Mutating an antibody against a glutaredoxin domain

A site that mixes oily side chains, positive charges and exposed backbone poses a chemical problem: a binder must cover the nonpolar surface without leaving polar groups stranded away from water. Here the site belongs to a glutaredoxin domain-containing protein from Acidobacteriota, and the binder is an antibody Fv. All structures and outcomes are computer predictions, with nothing measured at the bench.

Target sequence: MSADEREPTTRRSDATERVPVTLYVVPGCPLCAQARAWLKQHRVSYVERDVANDFGALRTMYRLTRQPLVPVFERAGRALVRPSAQELTEFLL

Starting antibody: VH: QVQLLESGGGLVQPGRSLRLSCAASGFTFSDQYMHWVRQPPGKGLEWVSGSSGSGSTTVYADSVKGRFTISRDSAKNSLHLQMNSLRVEDTALYYCAKDGFGDGFGGAGFPFFDIWGQGTMVTVSS VL: AIRMTQSPSSLSASVGDRVTITCRASQSISEKLNWYQQKPGKAPNLLIYAADLLMSGVPSRFSGSGSGTDFTLTISSLQPEDFATYYCQQGKSTPATFGGGTKVEIK

Co-folded model of the target and the binder:
């Protein structure tokens, strides 16, 4: 099979693949539940941080977005607040 | 522009009922934890009640528990406060307020109020 | 319920002054302390949440500090539009409770 000896895909780096996605949430949030479902559906690994009960998470989210609104998706210091599915695809896939 | 507009206040006798409404514009109401906060004339602020966006979680101050009922009408994009068995001590300007996180139990677990209406006055007097 | 004690209840200050308002909780609230400004005839306006996080559009002359039981709101250089009543509010436990307010008046 010689077809795959070409250049690896030029659209991805190994460093980006290994950086976990952080999902900033509050408990019982319906939009946060939708965010989890999207991540699981697309097999994106992630960790959750509860900004209502973890002040360090709230301060980190504030530095990234300057607003308290959840959910927030973060990877490698870039963050999206309540993104559309198109924005998430572009950001994480 | 996000705006909140309260209505339904008035002068009533003790023991009577009133129903307050809060109309929201500029955001989807079902995505927002919402609160009622009151201010008696010349006095400070007192939190009254809160409701999650779905309405599945509701909380009340002890002073109003059993007499007041918070509810939502997603079709009309409005929040309501049914106030029964009113007392003179319920006299206040009643504000509708948006939780800063938007929605979820964070609003119950760490409330802060980022957008307020201008209030509707309730006077309970003989 | 957690009691919030503000001091002073009122103060007089001149434009350009540094103003400090304190708020004490009857028990630890960690960082769950918020600050509001209220002008006569108007609704409260959120300035600071979680002790020291400024809301968007709030001038940088406003700052908050503290953790646990003792909190401070500082206005570094008082402006004419800052003459108002200021309230702290704890969000640690239900019911949410407010301090009694601090009226800042022009000297």
């Amino acid at each position: 099979m010689s077809a795959d000896e070409r250049e690896p895909t030029t659209r991805r780096s190994d460093a980006t693949e290994r950086v976990p996605v952080t999902l900033y949430v509050v408990p019982g949030c319906p939009l946060c539940a939708q965010a989890r479902a999207w991540l699981k559906q697309h097999r994106v690994s992630y960790v959750e941080r509860d900004v209502a009960n973890d002040f360090g998470a709230l301060r980190t989210m504030y530095r990234l977005t300057r607003q308290p609104l959840v959910p927030v998706f973060e990877r490698a210091g870039r963050a999206l607040v309540r993104p559309s599915a198109q924005e998430l695809t572009e950001f994480l896939l | 522009q996000v705006q909140l507009l309260e209505s339904g206040g008035g002068l009533v006798q003790p023991g009577r009922s009133l129903r307050l409404s809060c109309a929201a514009s500029g955001f989807t109401f079902s995505d927002q934890y919402m609160h009622w906060v009151r201010q008696p004339p010349g006095k400070g602020l007192e939190w009254v009640s809160g409701s999650s966006g779905s309405g599945s979680t509701t909380v009340y101050a002890d002073s109003v528990k059993g007499r007041f009922t918070i509810s939502r009408d997603s079709a009309k994009n409005s929040l309501h406060l049914q106030m029964n068995s009113l007392r003179v001590e319920d006299t206040a300007l009643y504000y509708c307020a948006k939780d800063g996180f938007g929605d979820g139990f964070g609003g119950a677990g760490f409330p802060f109020f980022d957008i307020w209406g201008q209030g509707t006055m309730v006077t309970v007097s003989s | 319920a957690i009691r919030m004690t503000q001091s002073p209840s009122s103060l007089s200050a001149s434009v350009g002054d540094r103003v400090t308002i304190t708020c004490r909780a009857s028990q630890s609230i960690s960082e769950k302390l918020n600050w509001y400004q209220q002008k006569p005839g108007k609704a409260p306006n959120l300035l600071i949440y979680a002790a020291d996080l400024l809301m968007s559009g709030v001038p940088s002359r406003f700052s908050g500090s503290g953790s646990g039981t003792d909190f401070t709101l500082t206005i570094s250089s008082l402006q004419p539009e800052d003459f108002a009543t200021y309230y702290c509010q704890q969000g640690k436990s239900t019911p949410a409770t407010f301090g009694g307010g601090t009226k800042v008046e022009i000297k």

The target presents Phe55, Leu58, Arg59 and Tyr62 on a helix, and Val26, Pro27, Ala52 and Pro68 on loops. Antibody residues are marked heavy or light and numbered sequentially along each chain. Each mutant is made from and compared with the baseline, the best design so far.

1. Heavy Gly100Tyr + Phe105Leu + Phe110Thr alters CDR-H3. Heavy Gly100 grazes target Pro68 and Leu69, heavy Phe105 lies against target Pro27 and Gly28, and heavy Phe110 brushes target Ala52 and Leu58. The mutant ranks far lower and is dropped. No reliable complex emerges, so the cause is unclear.

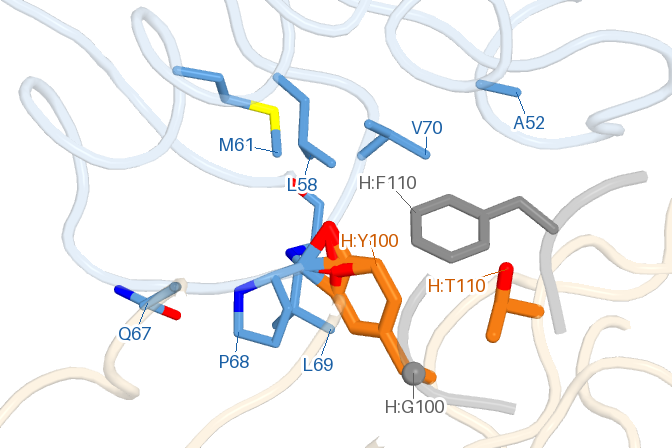
Heavy Gly100Tyr + Phe110Thr near target Ala52, Leu58 and Pro68, with old side chains gray, new ones orange and target residues blue. Only one of the repeated predictions is pictured each time, with dashes for its possible hydrogen bonds; the text follows the consensus of the predictions, so the two can differ.

2. Light Ala50Thr enlarges a CDR-L2 residue that rests on target Phe55. Binding is predicted to be much weaker, and alanine stays. The antibody cannot be placed with confidence, but this lone mutation suggests there is little room for a branched, partly polar side chain beside the ring.

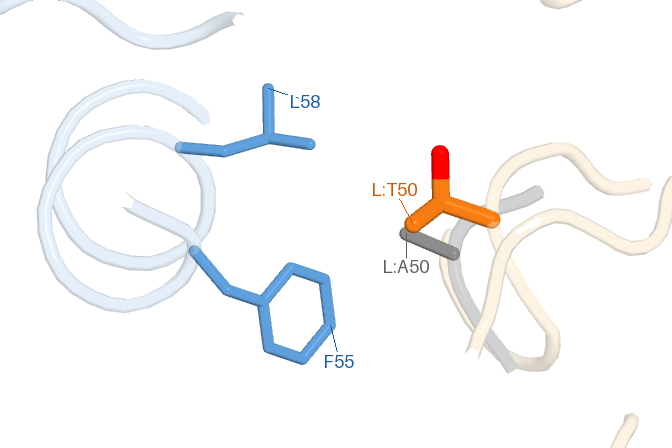
Light Ala50Thr with target Phe55 and Leu58.

3. Heavy Gly104Asp + light Leu53Met changes a CDR-H3 glycine skimming target Val26 through Cys29 and a CDR-L2 leucine nestled against target Leu58 and Tyr62. The modelled interaction gets far weaker, so neither is kept. With no dependable structure, the added charge, lost flexibility and altered packing all remain possible causes.

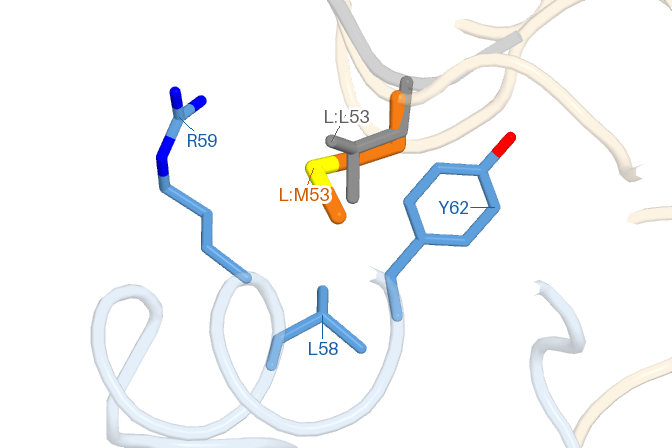
Light Leu53Met beside target Leu58, Arg59 and Tyr62.

4. In heavy Phe101Val + light Leu54Ile, the original CDR-H3 ring sits among target Val26, Val51, Ala52, Leu58 and Pro68, while the CDR-L2 leucine hydrogen-bonds through its backbone to target Tyr62. The pair is computed to be highly unfavorable and is discarded. Its geometry is uncertain, though valine is plausibly too small for that hydrophobic hollow.

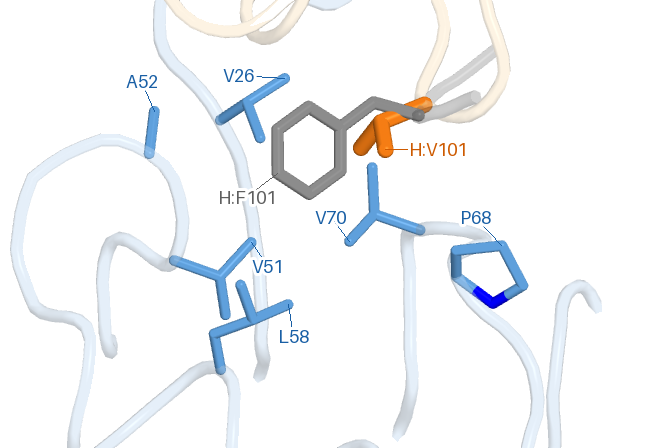
Heavy Phe101Val among target Val26, Val51, Ala52, Leu58 and Pro68.

5. Heavy Phe105Ser + light Glu31Lys + light Leu53Ile replaces the ring on target Pro27 and Gly28, a CDR-L1 glutamate against target Phe55, and the leucine on target Leu58 and Tyr62. This mutant ranks far below the baseline, which stands. No credible binding arrangement appears, and the three effects cannot be separated.

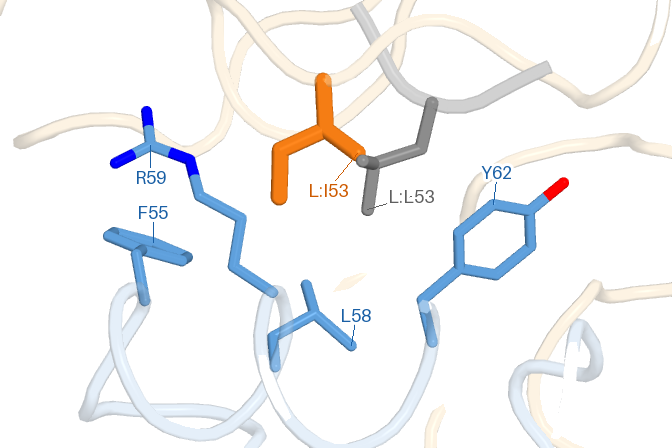
Light Leu53Ile with target Phe55, Leu58, Arg59 and Tyr62.

6. Heavy Gly106Ser + light Asp52Ser + light Leu53Ile changes the same leucine, along with a CDR-H3 glycine lightly touching target Val26, Pro27 and Ala52 and a CDR-L2 aspartate salt-bridged to target Arg59. Predicted binding falls sharply, and the set is rejected. The new contacts are unresolved, but losing the charge pair may contribute.

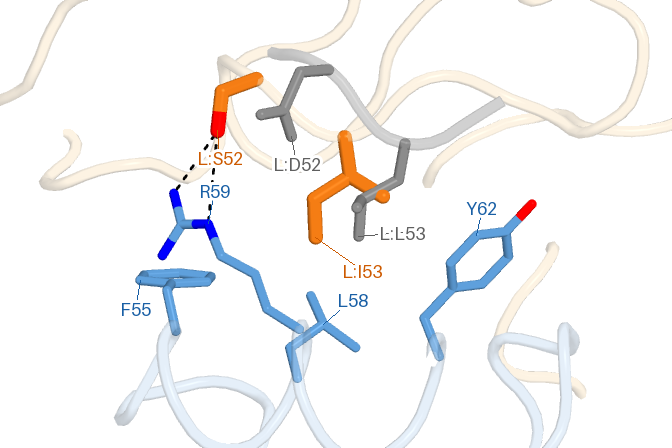
Light Asp52Ser + Leu53Ile near target Leu58, Arg59 and Tyr62.

7. Light Glu31Asp shortens the side chain lying on target Phe55 while keeping its charge. It is computed to be strongly unfavorable, so glutamate remains. There is no trustworthy complex to inspect; perhaps aspartate offers the ring less hydrocarbon and brings its charge too close.

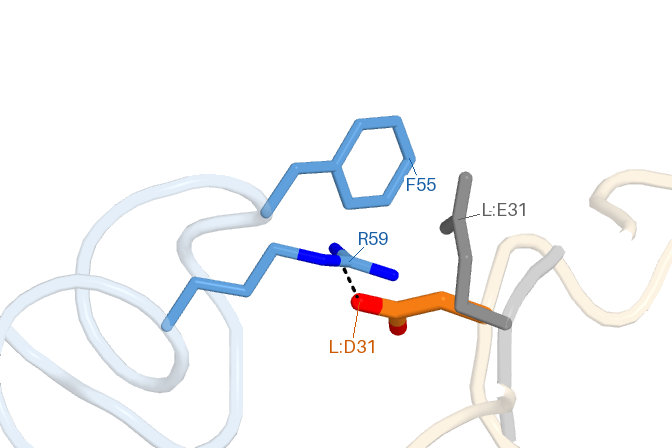
Light Glu31Asp with target Phe55 and Arg59.

8. Heavy Phe105Ser + light Tyr49Phe + light Leu54Ile spans both chains. Heavy Phe105 covers target Pro27 and Gly28, with a backbone hydrogen bond to the proline. Light Tyr49, in the framework, meets target Tyr62 and Pro68, and the light Leu54 backbone bonds to target Tyr62. The mutant is predicted to bind more tightly and becomes the baseline. Light Phe49 additionally reaches target Leu58, and light Ile54 keeps the backbone bond. Heavy Ser105 only grazes target Val26, while heavy Phe101 loses target Pro68. Better packing on the helix may outweigh those losses, but this mutant alone cannot assign credit.

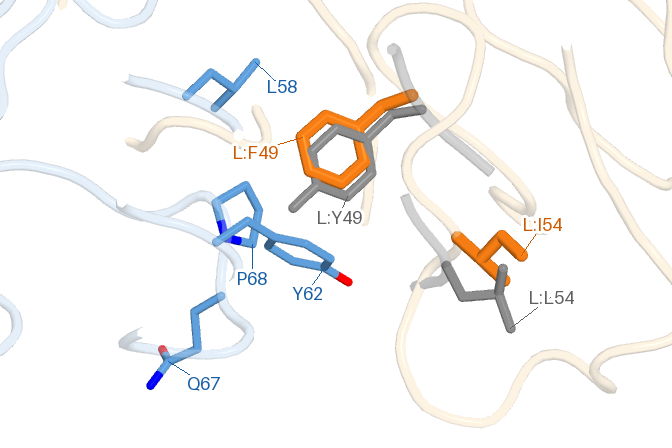
Light Tyr49Phe + Leu54Ile near target Leu58, Tyr62 and Pro68.

9. Heavy Gly104Leu + light Ser56Thr enlarges the glycine skimming target Val26 through Cys29 and a CDR-L2 serine in faint contact with target Tyr62. The mutant ranks lower and is set aside. Heavy Leu104 meets target Val26, and light Thr56 hydrogen-bonds to target Tyr62 and the target Arg66 backbone. However, heavy Phe101 loses its packing against target Ala52 and Val70, so gains at the edge may cost fit at the center.

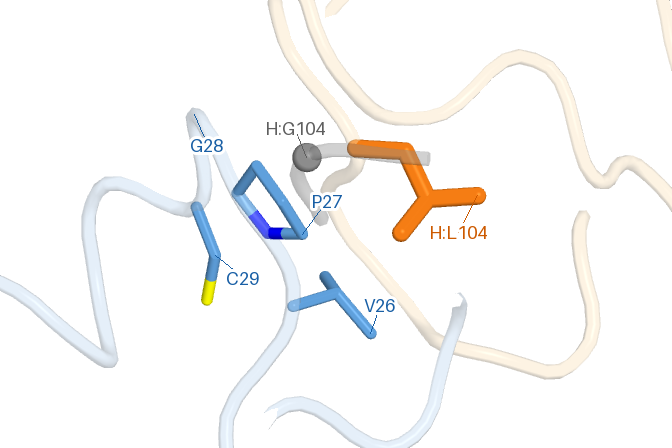
Heavy Gly104Leu beside target Val26, Pro27, Gly28 and Cys29.

10. Light Phe49Tyr returns a hydroxyl to the ring contacting target Leu58, Tyr62 and Pro68. The modelled interaction gets weaker, and phenylalanine stays. Tyrosine loses target Leu58, although heavy Phe101 regains target Pro68. This reversal isolates one part of mutant 8 and suggests that the patch prefers a wholly nonpolar ring.

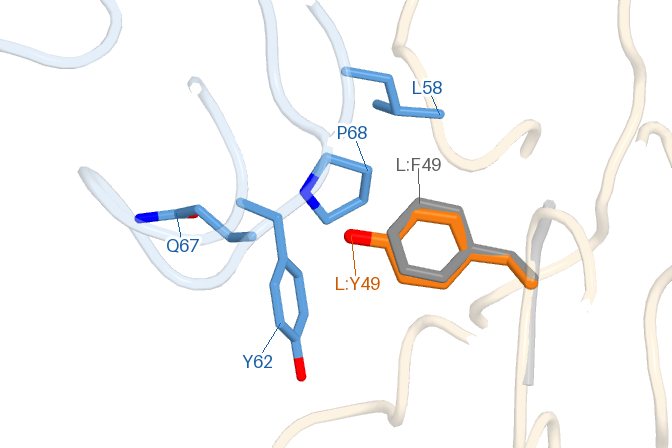
Light Phe49Tyr with target Leu58, Tyr62 and Pro68.

11. Heavy Gly100Glu + Gly109Asp + Asp114Val redistributes charge in CDR-H3. The old residues make only glancing contacts: the first with target Pro68 and Leu69, the second with target Ala52, the third with target Pro68. Much weaker binding is predicted, and the baseline holds. No convincing complex forms, possibly because these residues help shape the loop.

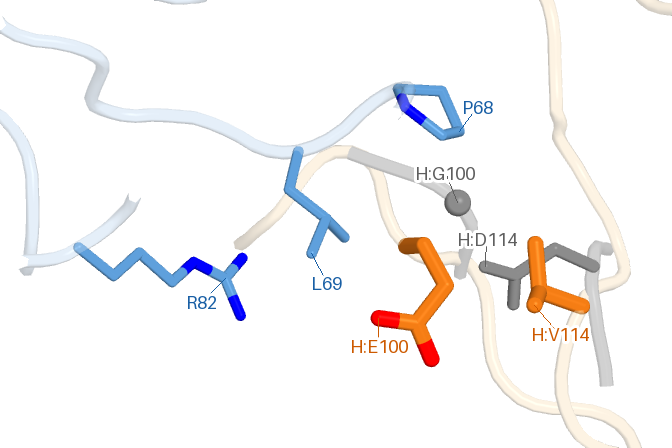
Heavy Gly100Glu + Asp114Val near target Pro68, Leu69 and Arg82.

12. Heavy Phe112Ile + light Ile54Leu removes a CDR-H3 ring from target Pro68 and restores the original residue where the light backbone bonds to target Tyr62. The pair ranks higher and is carried forward. That bond persists, while heavy Ile112 has no lasting target contact. Heavy Phe101 regains target Pro68 but gives up packing on target Ala52 and Val70, and heavy Phe110 also leaves target Ala52. The loop may settle better, though neither mutation is tested alone.

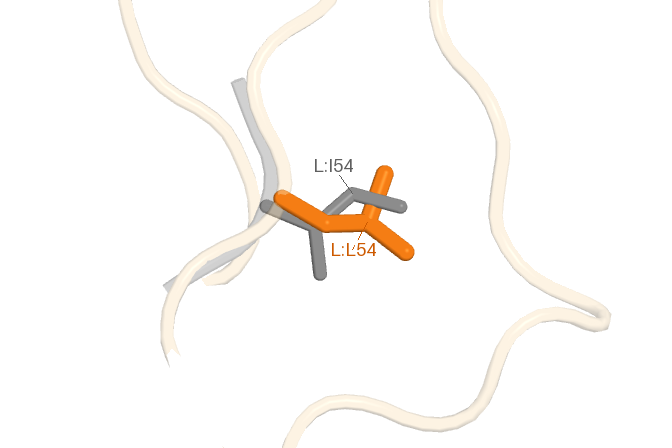
Light Ile54Leu, with no target residue near enough to draw.

13. Light Glu31Lys reverses the charge of a residue that lies on target Phe55 and, in this baseline, forms a salt bridge with target Arg59. The mutation is computed to be favorable and joins the baseline. Lysine keeps the ring contact but puts like charges close together. Meanwhile, heavy Phe101 recovers target Ala52, and heavy Ser105 gains a backbone hydrogen bond with target Pro27. These distant gains may offset the repulsion, since the local contacts do not explain the result. The same mutation was in mutant 5, so context appears to matter.

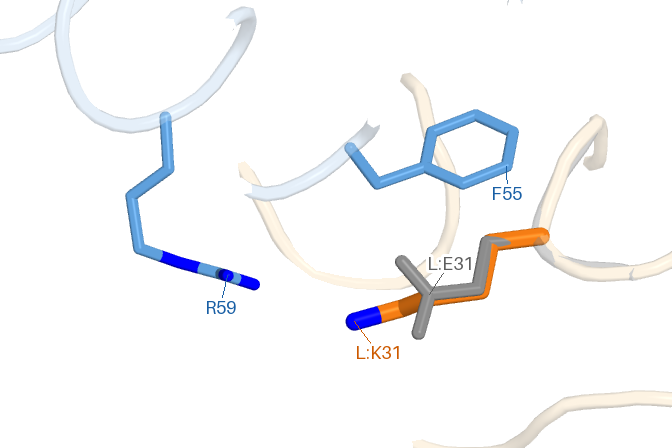
Light Glu31Lys with target Phe55 and Arg59.

14. Heavy Asp103Ser trims and neutralizes a CDR-H3 residue resting against target Pro30. The modelled interaction weakens greatly, so aspartate is retained. Serine merely brushes target Cys29, and both heavy-chain contacts gained in mutant 13 disappear, although heavy Phe101 picks up target Val70. Aspartate probably helps hold the loop in position.

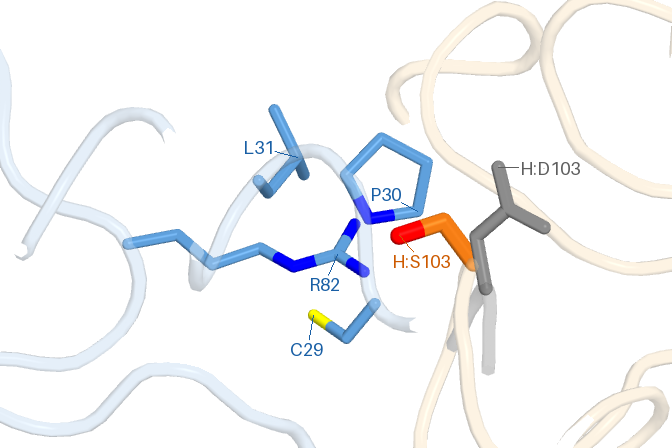
Heavy Asp103Ser near target Cys29, Pro30, Leu31 and Arg82.

15. Heavy Gly109Ala + light Leu54Asn changes a glycine now lacking steady target contact and the leucine whose backbone bonds to target Tyr62. The mutant ranks about level with the baseline and is not adopted. Heavy Ala109 just reaches target Pro27 and Ala52, and light Asn54 preserves the bond. A contact made through the backbone likely leaves the side chain fairly free to vary.

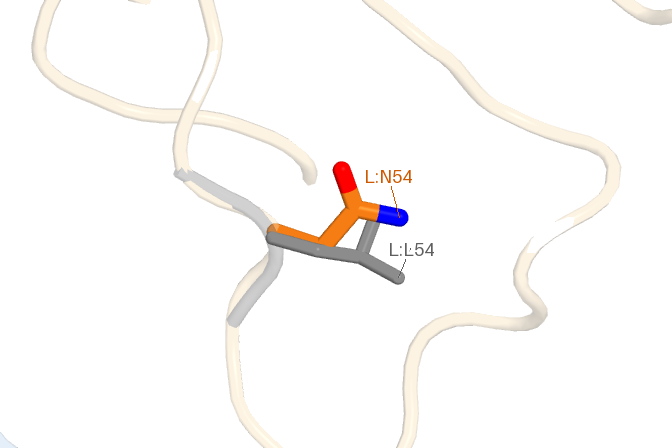
Light Leu54Asn, with no target residue within drawing distance.

16. Light Lys31Asp + Leu53Ile replaces the lysine on target Phe55, near target Arg59, and the leucine against target Leu58, Arg59 and Tyr62. The mutant is predicted to bind far more weakly and is dropped. Its placement is unreliable. The aspartate could be enough to explain this, given mutant 7, but isoleucine's branch near the backbone may also fit poorly.

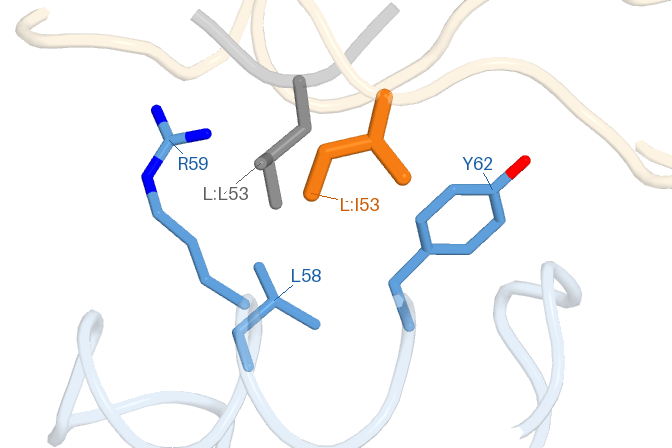
Light Leu53Ile beside target Leu58, Arg59 and Tyr62.

17. Heavy Asp31Ile changes a CDR-H1 residue that touches target Leu31 and hydrogen-bonds through its backbone to target Arg82. The mutant ranks lower, and aspartate stays. Isoleucine keeps the leucine contact but loses the bond, which suggests that the negative charge helps draw the arginine into place.

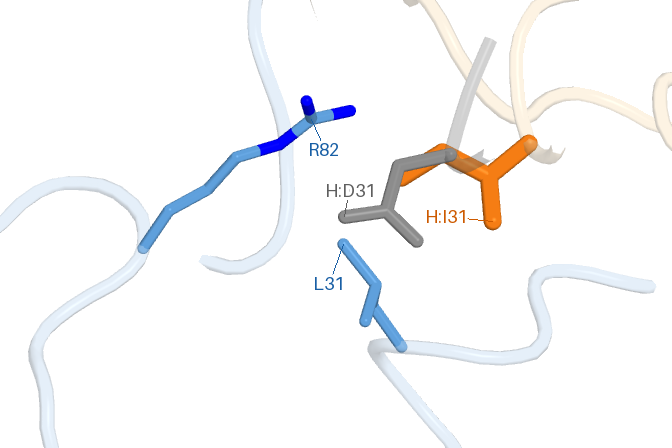
Heavy Asp31Ile with target Leu31 and Arg82.

The best design is mutant 13, which carries heavy Phe105Ser + Phe112Ile and light Glu31Lys + Tyr49Phe. It ranks far above the starting antibody, and its interface is predicted with confidence.

Final antibody: VH: QVQLLESGGGLVQPGRSLRLSCAASGFTFSDQYMHWVRQPPGKGLEWVSGSSGSGSTTVYADSVKGRFTISRDSAKNSLHLQMNSLRVEDTALYYCAKDGFGDGSGGAGFPIFDIWGQGTMVTVSS VL: AIRMTQSPSSLSASVGDRVTITCRASQSISKKLNWYQQKPGKAPNLLIFAADLLMSGVPSRFSGSGSGTDFTLTISSLQPEDFATYYCQQGKSTPATFGGGTKVEIK

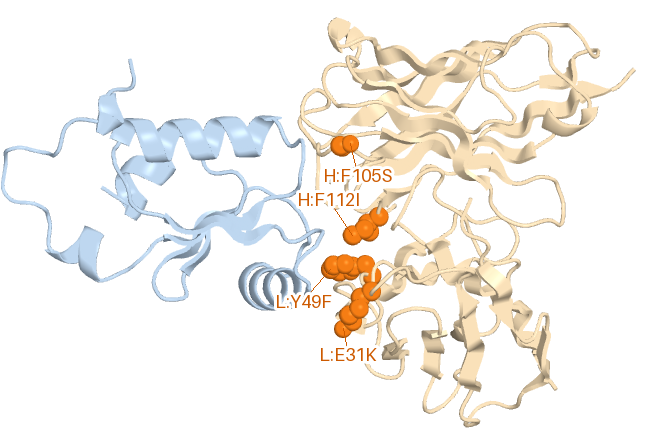
The whole final complex, with the target pale blue, the antibody pale orange and side chains that differ from the start as orange spheres.

The predictions favor a close nonpolar fit along the target helix. Light position 49 prefers phenylalanine to tyrosine against target Leu58, Tyr62 and Pro68. Beside target Phe55, light position 50 suits a small alanine, and light position 31 a long side chain, with lysine ahead of glutamate in the final setting. Heavy Phe101 fills the neighboring hydrophobic hollow, light Leu53 lies along the helix, and light Asp52 pairs with target Arg59. These three look worth keeping, although none was mutated alone.

Around that core, the predictions favor aspartate at heavy positions 31 and 103, by target Arg82 and Pro30 respectively. The backbones of heavy Gly100, Phe101 and Ser105 bond to those of target Leu69, Val70 and Pro27. Light Lys32 adds hydrogen bonds to target Ala52 and Asn53, and light Ser56 to target Tyr62 and Arg66. Light position 54 works through its backbone and appears tolerant, and heavy positions 105 and 112 need not be aromatic.

The predictions argue against aspartate at light position 31, threonine at light position 50 and, less certainly, bulky or charged replacements for the CDR-H3 glycines. They also favor judging the interface as a whole, since a mutant can gain hydrogen bonds yet rank lower, or lose a salt bridge yet rank higher.